The target was macrophage migration inhibitory factor from Branchiostoma, with the sequence: MPSFVLKTNLARSAIPKDFVTETSKLIADILGKPEGYVCVCVEAELLMSYGGTDAPCCIVNLLSIGKLGLEENKSHTAAICEHVKKHLNIPGDRLYVNFHDMARQDVGRDGTTFAR

The starting binder was an antibody Fv with the sequences: VH: QVQLVESGGGVVRPGRSLRLSCAASGFTISDYRMNWVRQAPGKGLEWVAYISRYIGKQYYRDSVKGRFTISRDDSKNTLYLQMNSLRTEDTAVYYCARKGFSDDFFVGSVIGFPVWGLGTTVTVSS VL: DIVMTQSPLSLSVTPGEPASISCRSSQSLLESDGDIALDWYLQKPGHSPQLLIYLASNRFSGVPDRFSGSGSGTEYTLKISRVEAEDVGVYYCMQHKEFPYTFGQGTKLEIK

Co-folded model of the target and the binder:
Amino acid sequence: MPSFVLKTNLARSAIPKDFVTETSKLIADILGKPEGYVCVCVEAELLMSYGGTDAPCCIVNLLSIGKLGLEENKSHTAAICEHVKKHLNIPGDRLYVNFHDMARQDVGRDGTTFAR
Amino acid sequence: QVQLVESGGGVVRPGRSLRLSCAASGFTISDYRMNWVRQAPGKGLEWVAYISRYIGKQYYRDSVKGRFTISRDDSKNTLYLQMNSLRTEDTAVYYCARKGFSDDFFVGSVIGFPVWGLGTTVTVSS
Amino acid sequence: DIVMTQSPLSLSVTPGEPASISCRSSQSLLESDGDIALDWYLQKPGHSPQLLIYLASNRFSGVPDRFSGSGSGTEYTLKISRVEAEDVGVYYCMQHKEFPYTFGQGTKLEIK
């Protein structure tokens, strides 16, 4: 498990071809988790506004079993903002990162939960 | 077969430099978090350095920070430790170690070092 | 830094008898995902270290079932139910919860 979902009003053509795979590597790295358990989704061309304008913006939802917390999330936010700025050219003040700390029992995969 | 083989050790005077290499076979080095661990003669194990798999984030023990640099060359499947300004207290056998994870009982759990190299000896003496 | 303290530092055991090695951490090794970031290693004379126990209590592949690990919080134990000659070496606990990763001082196991 980590699950990373980015929602944006950018056109699909503005999303680099390798953005999903590069994001998968980043998320595994910053959470210290195996990449084989990372799932990345990007939703483009959405009707969105931030601060009353439709300039480029995004919402990131990051779900993880642990590895989240006050100091950790500051570091995660910095890395995600740098990554999004570099690849999508969306500044950090036009995005949110929402962190969701999941219990093992609340995440299913391969016919069972991570709690077994 | 998964294997790590270190090289580049030797005898040098204080203040000199050495570069250690760790050749990986049977796996792709860029898929794993890699470490250096050392052992001074007659002493215990001491962690030295770490590099993350993607962004290349590096961590060092305080006594080597600023003097040692961990790096890797993914095209050669090789980990490196550049050791500058060597001191007598850096004398040790140096191991590379692969950080692991378990898919068995605790799916996706991160574990310590399931794979170690053979070690290479660094002697710093005047 | 998390300090790892092993006890005893040396152990002499009659073959076939049990052995017990303790490891204490200066803070909890429980991670936010529920895993305990504590391993045990054996270094046989003249060899590289090898992983014995991961996440406090799980035997690594190929490790004989006479080895077991237990503990939580700051107290951990490695037990050998019946010591054999091949078990000679130095045993280390290691935490990998936070940098710098740290090892205990080592426990040398010898046969009487």
């Amino acid at each position: 498990m980590p699950s990373f979902v980015l929602k944006t009003n950018l056109a699909r053509s503005a999303i680099p071809k390798d953005f999903v795979t590069e994001t998968s590597k980043l998320i595994a790295d910053i959470l210290g988790k195996p990449e084989g358990y990372v799932c990345v989704c990007v939703e483009a061309e959405l009707l969105m506004s931030y601060g009353g304008t439709d300039a480029p913006c995004c919402i990131v939802n990051l779900l993880s079993i642990g590895k989240l917390g006050l100091e950790e999330n500051k570091s995660h936010t910095a890395a995600i903002c740098e990554h999004v700025k570099k690849h999508l050219n969306i500044p950090g003040d036009r995005l949110y990162v929402n962190f969701h700390d999941m219990a093992r029992q609340d995440v299913g995969r391969d016919g069972t939960t991570f709690a077994r | 077969q998964v294997q790590l083989v270190e090289s580049g050790g030797g005898v040098v005077r204080p203040g000199r430099s050495l570069r250690l290499s760790c050749a990986a076979s049977g796996f792709t080095i860029s898929d794993y978090r890699m470490n250096w661990v050392r052992q001074a003669p007659g002493k215990g194990l001491e962690w030295v350095a770490y590099i993350s798999r993607y962004i290349g984030k590096q961590y060092y023990r305080d006594s080597v920070k600023g003097r040692f640099t961990i790096s890797r060359d993914d095209s050669k499947n090789t980990l490196y430790l550049q050791m500058n300004s060597l001191r007598t207290e850096d004398t040790a056998v140096y191991y590379c170690a692969r950080k692991g994870f378990s898919d068995d009982f605790f799916v996706g759990s991160v574990i310590g070092f399931p794979v170690w190299g053979l070690g290479t000896t660094v002697t710093v003496s005047s | 830094d998390i300090v790892m303290t092993q006890s005893p530092l040396s152990l002499s055991v009659t073959p076939g008898e049990p052995a017990s090695i303790s490891c204490r951490s200066s803070q909890s090794l429980l991670e936010s995902d529920g895993d305990i970031a504590l391993d045990w290693y054996l270094q046989k004379p003249g060899h590289s270290p090898q992983l014995l126990i991961y996440l406090a209590s799980n035997r690594f592949s190929g490790v004989p079932d006479r080895f077991s690990g237990s503990g939580s919080g700051t107290e951990y134990t490695l037990k050998i139910s019946r010591v054999e000659a091949e078990d000679v070496g130095v045993y280390y606990c290691m935490q990998h919860k936070e940098f710098p990763y740290t090892f205990g001082q080592g426990t040398k196991l010898e046969i009487k």

The site comprised a target helix bearing Glu22, Lys25, Leu26, Ala28 and Asp29, the following stretch from Gly32 to Tyr37, and loops around Lys67, Arg104 and the C-terminus. Heavy-chain CDR-H1 and CDR-H2 met the helix, CDR-H3 reached Pro34, Tyr37 and the C-terminal residues, and the acidic light-chain CDR-L1 paired with Lys33, Lys67 and Arg104.

Numbering is sequential along each chain and follows no antibody scheme. Binder residues are marked heavy-chain or light-chain, and unmarked residue numbers belong to the target. All structures and effects on binding were computed, not measured.

## Mutant 1: heavy-chain F101E

In the starting design, heavy-chain Phe101 of CDR-H3 rested against target Pro34. Replacing it with glutamate greatly improved predicted binding, and the mutant became the incumbent, the design on which further edits were made. The glutamate still touched Pro34. Heavy-chain Asp104 gained a salt bridge to Arg116 and heavy-chain Phe105 reached Arg109 and Asp110, while heavy-chain Val107 lost its packing on Tyr37. The benefit may therefore have come from a resettling of the loop against the target's C-terminal region.

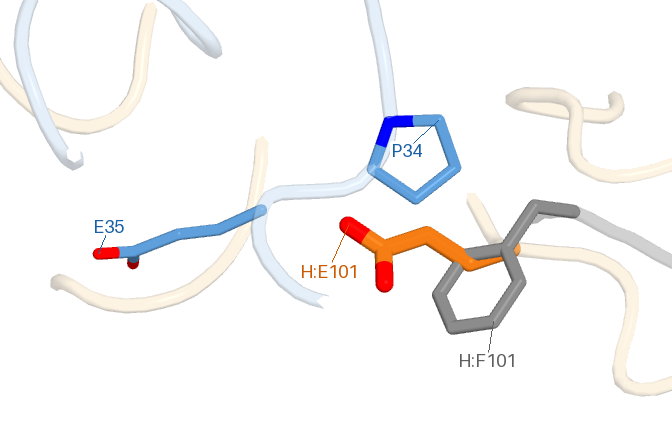
Heavy-chain F101E beside Pro34 and Glu35, with the old side chain in gray, the new one in orange and target residues in blue. Here and below, any dashes link polar atoms that lie close in one sampled model; only those that persist from model to model count as bonds in the text.

## Mutant 2: heavy-chain S109V

Heavy-chain Ser109 of CDR-H3, which only grazed target Pro34 and Arg104, was changed to valine. The mutant ranked far worse than the incumbent. It could not be placed reliably on the target, so no contacts explained the loss; possibly the loop needed a small or polar residue here to hold its shape.

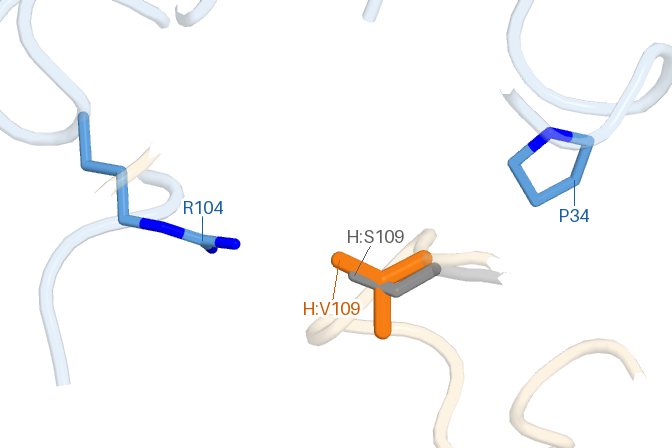
Heavy-chain S109V with target Pro34 and Arg104.

## Mutant 3: heavy-chain Y54R

Heavy-chain Tyr54 of CDR-H2 lay across target Lys25, Leu26 and Asp29, with a hydrogen bond to Glu22 and another from its backbone to Asp29. Arginine in its place was predicted to be severely damaging. No dependable binding geometry emerged. Although arginine could in principle pair with the nearby acids, its flexible, charged side chain was probably a poor substitute for a ring packed against the helix.

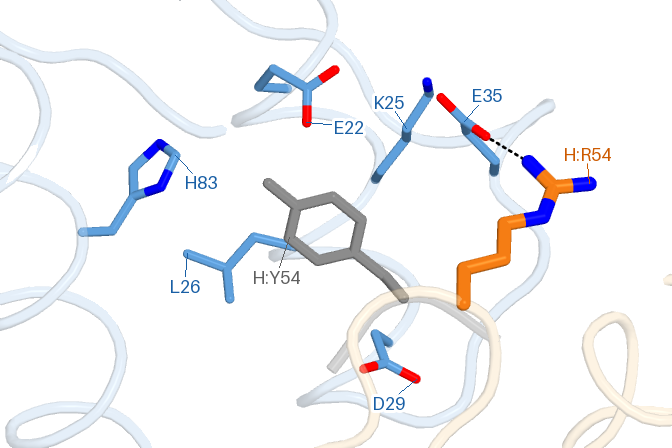
Heavy-chain Y54R among target Glu22, Lys25, Leu26 and Asp29.

## Mutant 4: heavy-chain R33E

This edit reversed the charge of heavy-chain Arg33 in CDR-H1, which touched target Gly32 and hydrogen-bonded to the backbone of Ala28 and Lys33. Predicted binding was sharply reduced, and the arrangement of the complex was left uncertain. Arginine can donate hydrogen bonds to the carbonyls exposed at the end of a helix, whereas glutamate would be expected to repel them.

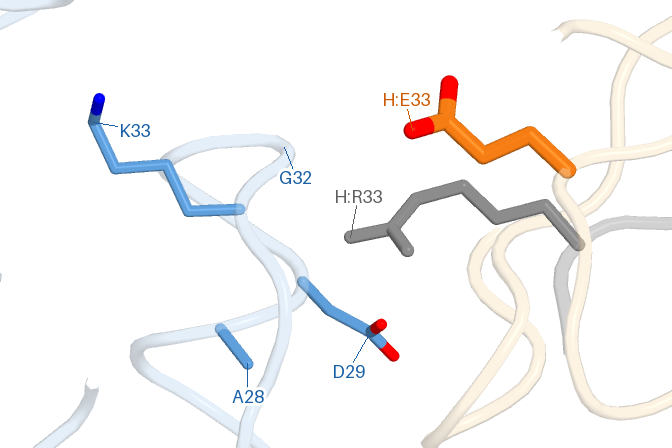
Heavy-chain R33E near target Ala28, Asp29, Gly32 and Lys33.

## Mutant 5: light-chain S32R

Arginine replaced light-chain Ser32, a CDR-L1 residue hydrogen-bonded to the backbone of target Lys67. The edit was predicted to destabilize the complex strongly. The binder shifted, bringing the arginine against target Asp101; heavy-chain Arg53 lost its salt bridge to Glu35, and heavy-chain Tyr54 lost Glu22 and Leu26. A long cation apparently fitted poorly beside this basic patch, with consequences across the interface.

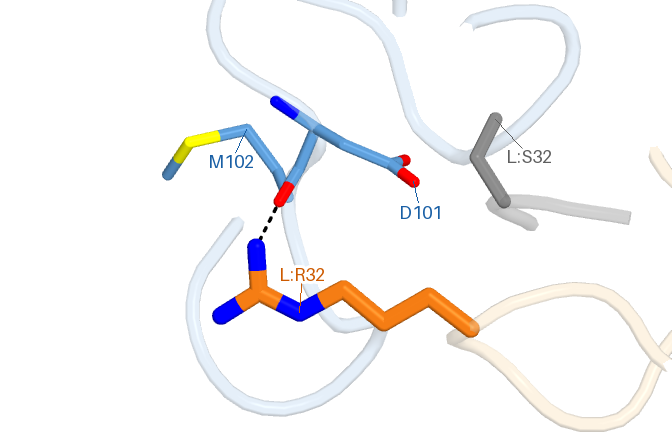
Light-chain S32R near target Asp101 and Met102, with the old binder laid onto the new pose.

## Mutant 6: heavy-chain Y54V

Heavy-chain Tyr54, which spanned the target helix from Glu22 to Asp29, was next exchanged for valine. This mutant ranked worse. Valine kept the contacts with Lys25 and Asp29 but reached neither Glu22 nor Leu26, and CDR-H3 lost a salt bridge to Arg116 and a hydrogen bond to Arg104. A short, branched hydrophobe seemed to replace only part of the ring's packing.

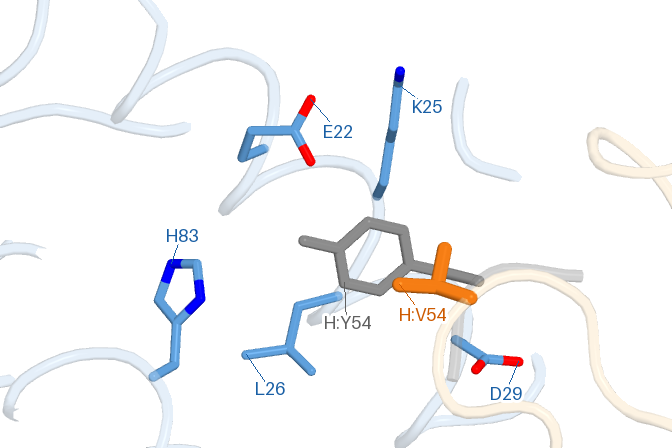
Heavy-chain Y54V with target Glu22, Lys25, Leu26, Asp29 and His83.

## Mutant 7: heavy-chain R53S

Heavy-chain Arg53 of CDR-H2, which lay against target Glu35 and formed a salt bridge with it, was shortened to serine. The mutant ranked far better and became the incumbent. Serine itself scarcely reached Asp29. However, heavy-chain Asp31 gained a salt bridge to Lys25, despite also nearing the like-charged Glu35, and heavy-chain Phe105 traded its Asp110 contact for a backbone hydrogen bond to Tyr37. Removing the bulky arginine may have let the neighbouring loops seat better, outweighing the lost ion pair.

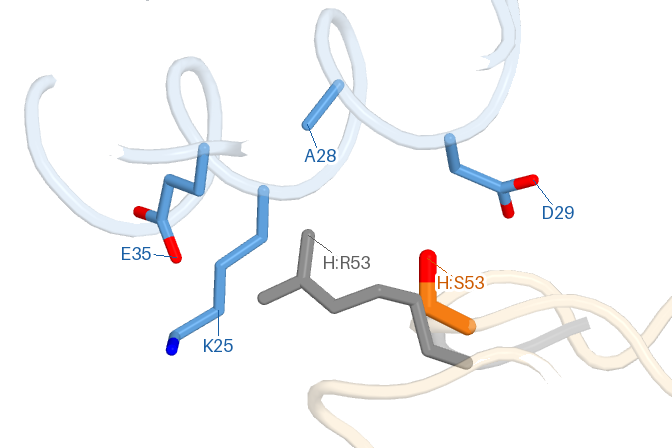
Heavy-chain R53S beside target Lys25, Ala28, Asp29 and Glu35.

## Mutant 8: heavy-chain D31W

Tryptophan was substituted for heavy-chain Asp31, the CDR-H1 residue now paired with target Lys25 and close to Glu35. Predicted binding was reduced. The indole leaned on Lys25 but could not complement its charge, suggesting that a small acid suited this polar spot better than a large aromatic group.

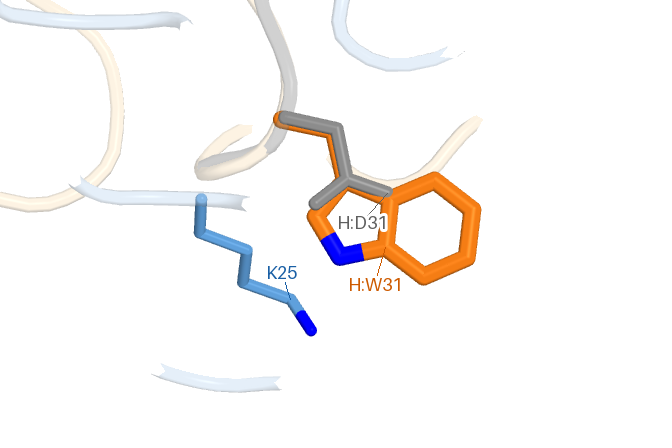
Heavy-chain D31W next to target Lys25.

## Mutant 9: heavy-chain R33H

In the incumbent, heavy-chain Arg33 bonded to the backbone of target Ala28 and touched Gly32. Histidine at this position was predicted to be damaging. It lay against Asp29 without the hydrogen bond, and although heavy-chain Val110 picked up Gly32, heavy-chain Ile55 lost its packing on Leu26 and Asp29. Together with R33E, this pointed to a need for a long, positively charged hydrogen-bond donor.

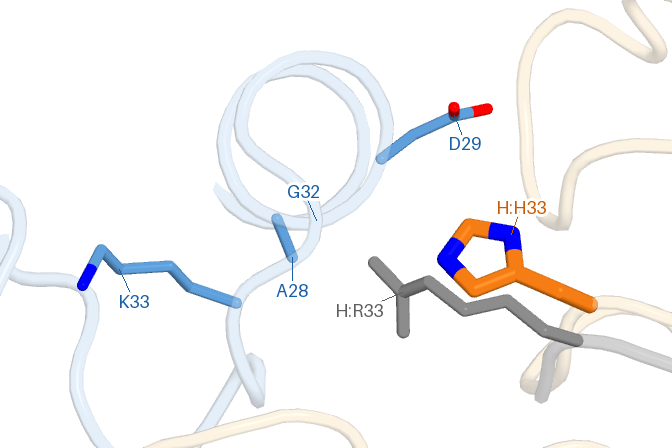
Heavy-chain R33H with target Ala28, Asp29, Gly32 and Lys33.

## Mutant 10: heavy-chain S52K

Heavy-chain Ser52 of CDR-H2, a hydrogen-bond partner of target Asp29, was changed to lysine. The result ranked far below the incumbent. Lysine touched Asp29 and bonded to its backbone but formed no salt bridge. Heavy-chain Ile55 lost its Leu26 contact and its backbone bond to Asp29, and heavy-chain Asp31 parted from Lys25. The close fit around Asp29 probably left too little room for a long side chain, even one of complementary charge.

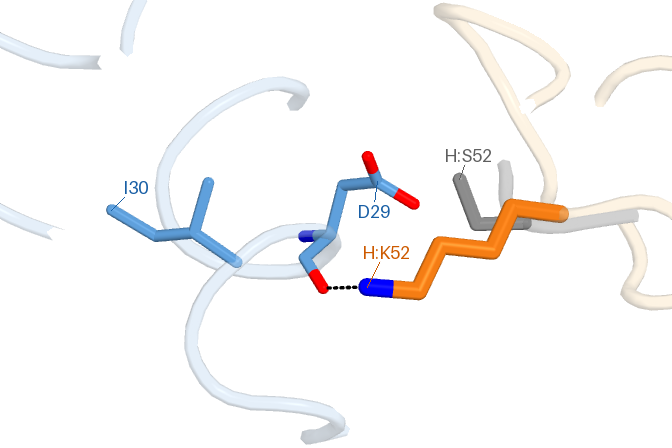
Heavy-chain S52K beside target Asp29 and Ile30.

## Mutant 11: heavy-chain G108L

Heavy-chain Gly108 of CDR-H3 made only glancing contact with target Lys33, Pro34 and Tyr37. Introducing leucine was predicted to stabilize the complex, and the edit was carried forward in a new incumbent. The side chain nestled among Tyr37, Ile65, Arg104 and Phe114. It most likely filled a largely hydrophobic hollow that glycine had left empty, and no contacts were lost elsewhere.

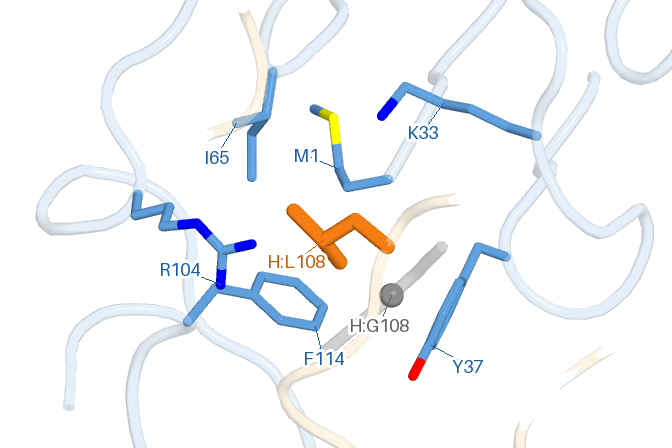
Heavy-chain G108L among target Tyr37, Ile65, Arg104 and Phe114.

## Mutant 12: light-chain D33W

Light-chain Asp33 of CDR-L1 formed a salt bridge with target Lys33, touched Ile65 and bonded through its backbone to Arg104. With tryptophan there, the design ranked worse. The ring covered Ile65, Gly66 and Lys67 and the backbone bond survived, but the salt bridge disappeared, as did the bonds from light-chain Glu31 and light-chain Ser32 to Lys67. Added packing apparently could not repay the loss of polar pairing on this basic surface.

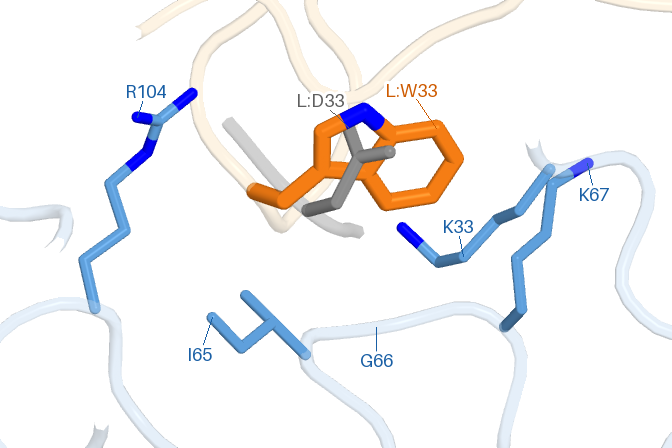
Light-chain D33W with target Lys33, Ile65, Gly66, Lys67 and Arg104.

## Mutant 13: heavy-chain Y54H

Histidine replaced heavy-chain Tyr54, which by now touched target His83 as well as Glu22, Lys25, Leu26 and Asp29. Predicted binding fell steeply. Only the Lys25 contact remained at this position, while heavy-chain Asp31 lost its salt bridge and heavy-chain Ile55 its backbone bond to Asp29. Aromaticity alone thus seemed insufficient: the small, polar ring fared worse than hydrophobic valine had in an earlier incumbent.

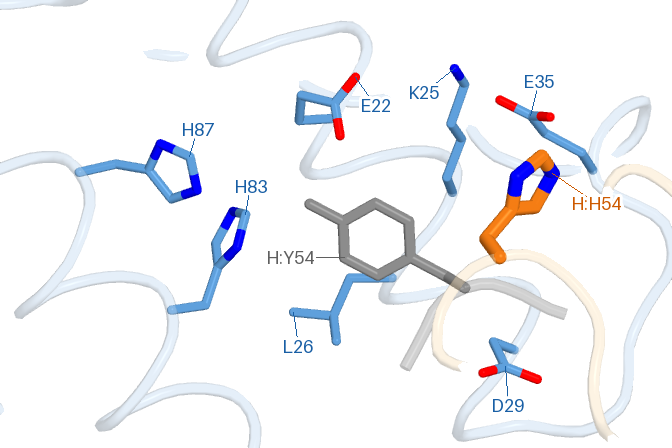
Heavy-chain Y54H near target Glu22, Lys25, Leu26, Asp29 and His83.

## Mutant 14: heavy-chain F105Y

This edit added a hydroxyl to heavy-chain Phe105 of CDR-H3, which sat against target Arg109, Thr112, Thr113 and Phe114 and bonded through its backbone to Tyr37. Predicted binding was essentially unchanged, and the incumbent was retained. Tyrosine gained a hydrogen bond to the Arg109 backbone but no longer touched Thr113. Elsewhere, heavy-chain Val110 gained a backbone bond to Gly32 and heavy-chain Asp31 lost its salt bridge, so gains and losses may have cancelled.

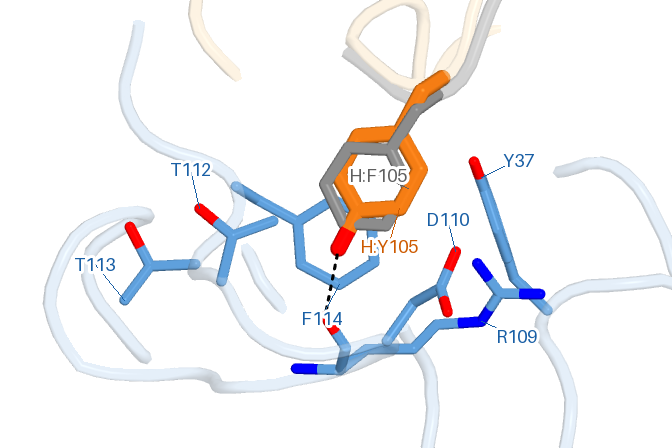
Heavy-chain F105Y among target Tyr37, Arg109, Thr112, Thr113 and Phe114.

## Mutant 15: heavy-chain Y54A

Heavy-chain Tyr54, with its hydrogen bond to target Glu22 and its broad contact with the helix and His83, was cut back to alanine. The edit was predicted to be highly damaging. Alanine retained Lys25 and Asp29, including the backbone bond, but lost Glu22, Leu26 and His83. New bonds from heavy-chain Val110 to Gly32 and light-chain Asp33 to Lys67 did not compensate. All four replacements were consistent with a need for tyrosine's combination of nonpolar surface and reach.

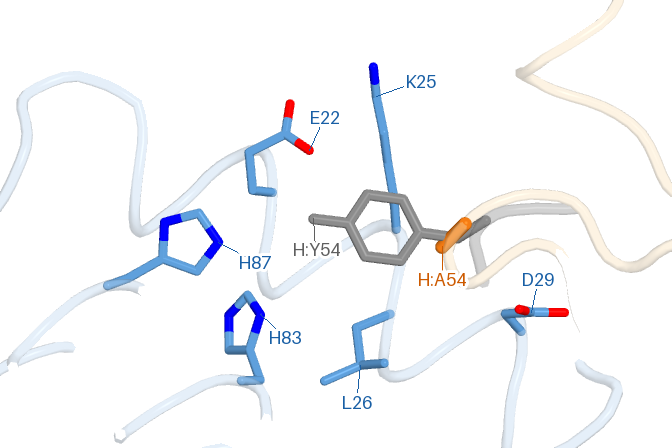
Heavy-chain Y54A with target Glu22, Lys25, Leu26, Asp29, His83 and His87.

## Mutant 16: heavy-chain G56R

Heavy-chain Gly56 of CDR-H2, at the fringe of contact with target Asp29, was changed to arginine. The edit was predicted to be tolerated, with no clear gain, and was not kept. Arginine likewise hardly met Asp29 and presumably faced solvent. The salt bridge from heavy-chain Asp31 to Lys25 was again lost without evident cost, hinting that the D31W penalty also reflected tryptophan's bulk.

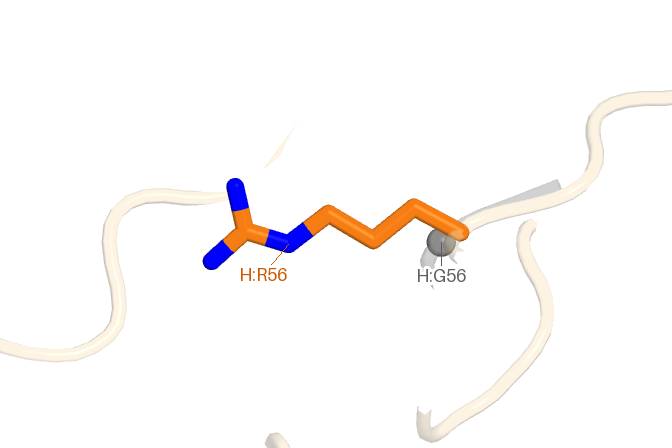
Heavy-chain G56R, with no target residue close enough to be drawn.

## Mutant 17: heavy-chain I55K

Lysine took the place of heavy-chain Ile55 in CDR-H2, which packed against target Leu26 and Asp29 and bonded to the latter through its backbone. The mutant ranked far worse. Those contacts vanished and the lysine lay near target Lys86, while heavy-chain Tyr54 lost His83 and heavy-chain Asp31 lost Lys25. Charge repulsion probably compounded the loss of hydrophobic packing.

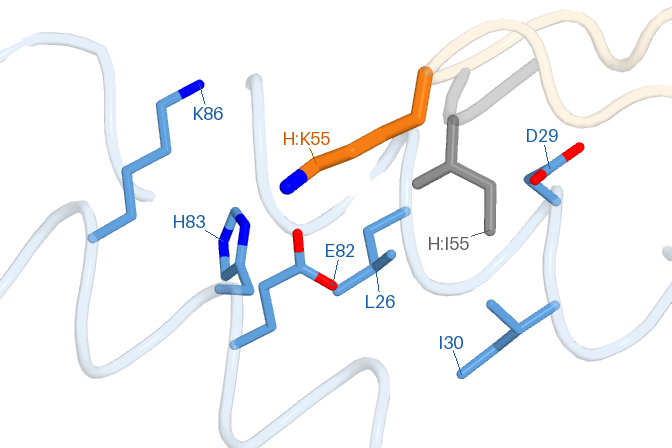
Heavy-chain I55K near target Leu26, Asp29, His83 and Lys86.

## The final design and the preferences of the site

The best design overall was mutant 11, carrying heavy-chain R53S+F101E+G108L. It ranked far better than the start, and its interface was predicted with confidence.

Its sequences were: VH: QVQLVESGGGVVRPGRSLRLSCAASGFTISDYRMNWVRQAPGKGLEWVAYISSYIGKQYYRDSVKGRFTISRDDSKNTLYLQMNSLRTEDTAVYYCARKGESDDFFVLSVIGFPVWGLGTTVTVSS VL: DIVMTQSPLSLSVTPGEPASISCRSSQSLLESDGDIALDWYLQKPGHSPQLLIYLASNRFSGVPDRFSGSGSGTEYTLKISRVEAEDVGVYYCMQHKEFPYTFGQGTKLEIK

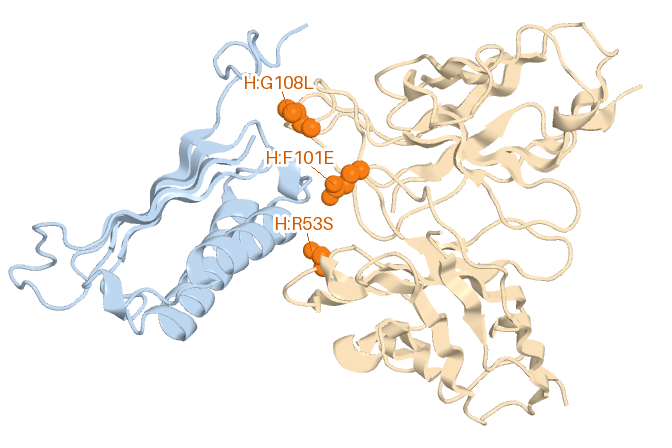
The whole final complex, with the target in pale blue, the binder in pale orange and the side chains that differ from the start as orange spheres.

Along the target helix, the predictions favored a large, mostly nonpolar ring able to bond to Glu22 (heavy-chain Tyr54) and a hydrophobe against Leu26 (heavy-chain Ile55). They also favored a small hydrogen-bond partner for Asp29 (heavy-chain Ser52) and a long cationic donor for the backbone at the helix end (heavy-chain Arg33). Serine was preferred to arginine at heavy-chain position 53, and aspartate to tryptophan at heavy-chain position 31.

In heavy-chain CDR-H3, they favored glutamate over phenylalanine at position 101, either phenylalanine or tyrosine at 105, serine over valine at 109, and leucine at 108 to fill the hollow lined by target Tyr37, Ile65 and Phe114. In light-chain CDR-L1, the best design kept acids at positions 31, 33 and 35 opposite target Lys67, Lys33 and Arg104, with a small polar residue at position 32.

The predictions disfavored long cations in place of closely fitted serines, positive charge near target Lys86, tryptophan in place of paired acids, and every tested replacement of heavy-chain Tyr54 or heavy-chain Arg33. Added bulk was predicted to be advantageous only where a nonpolar space appeared ready to receive it.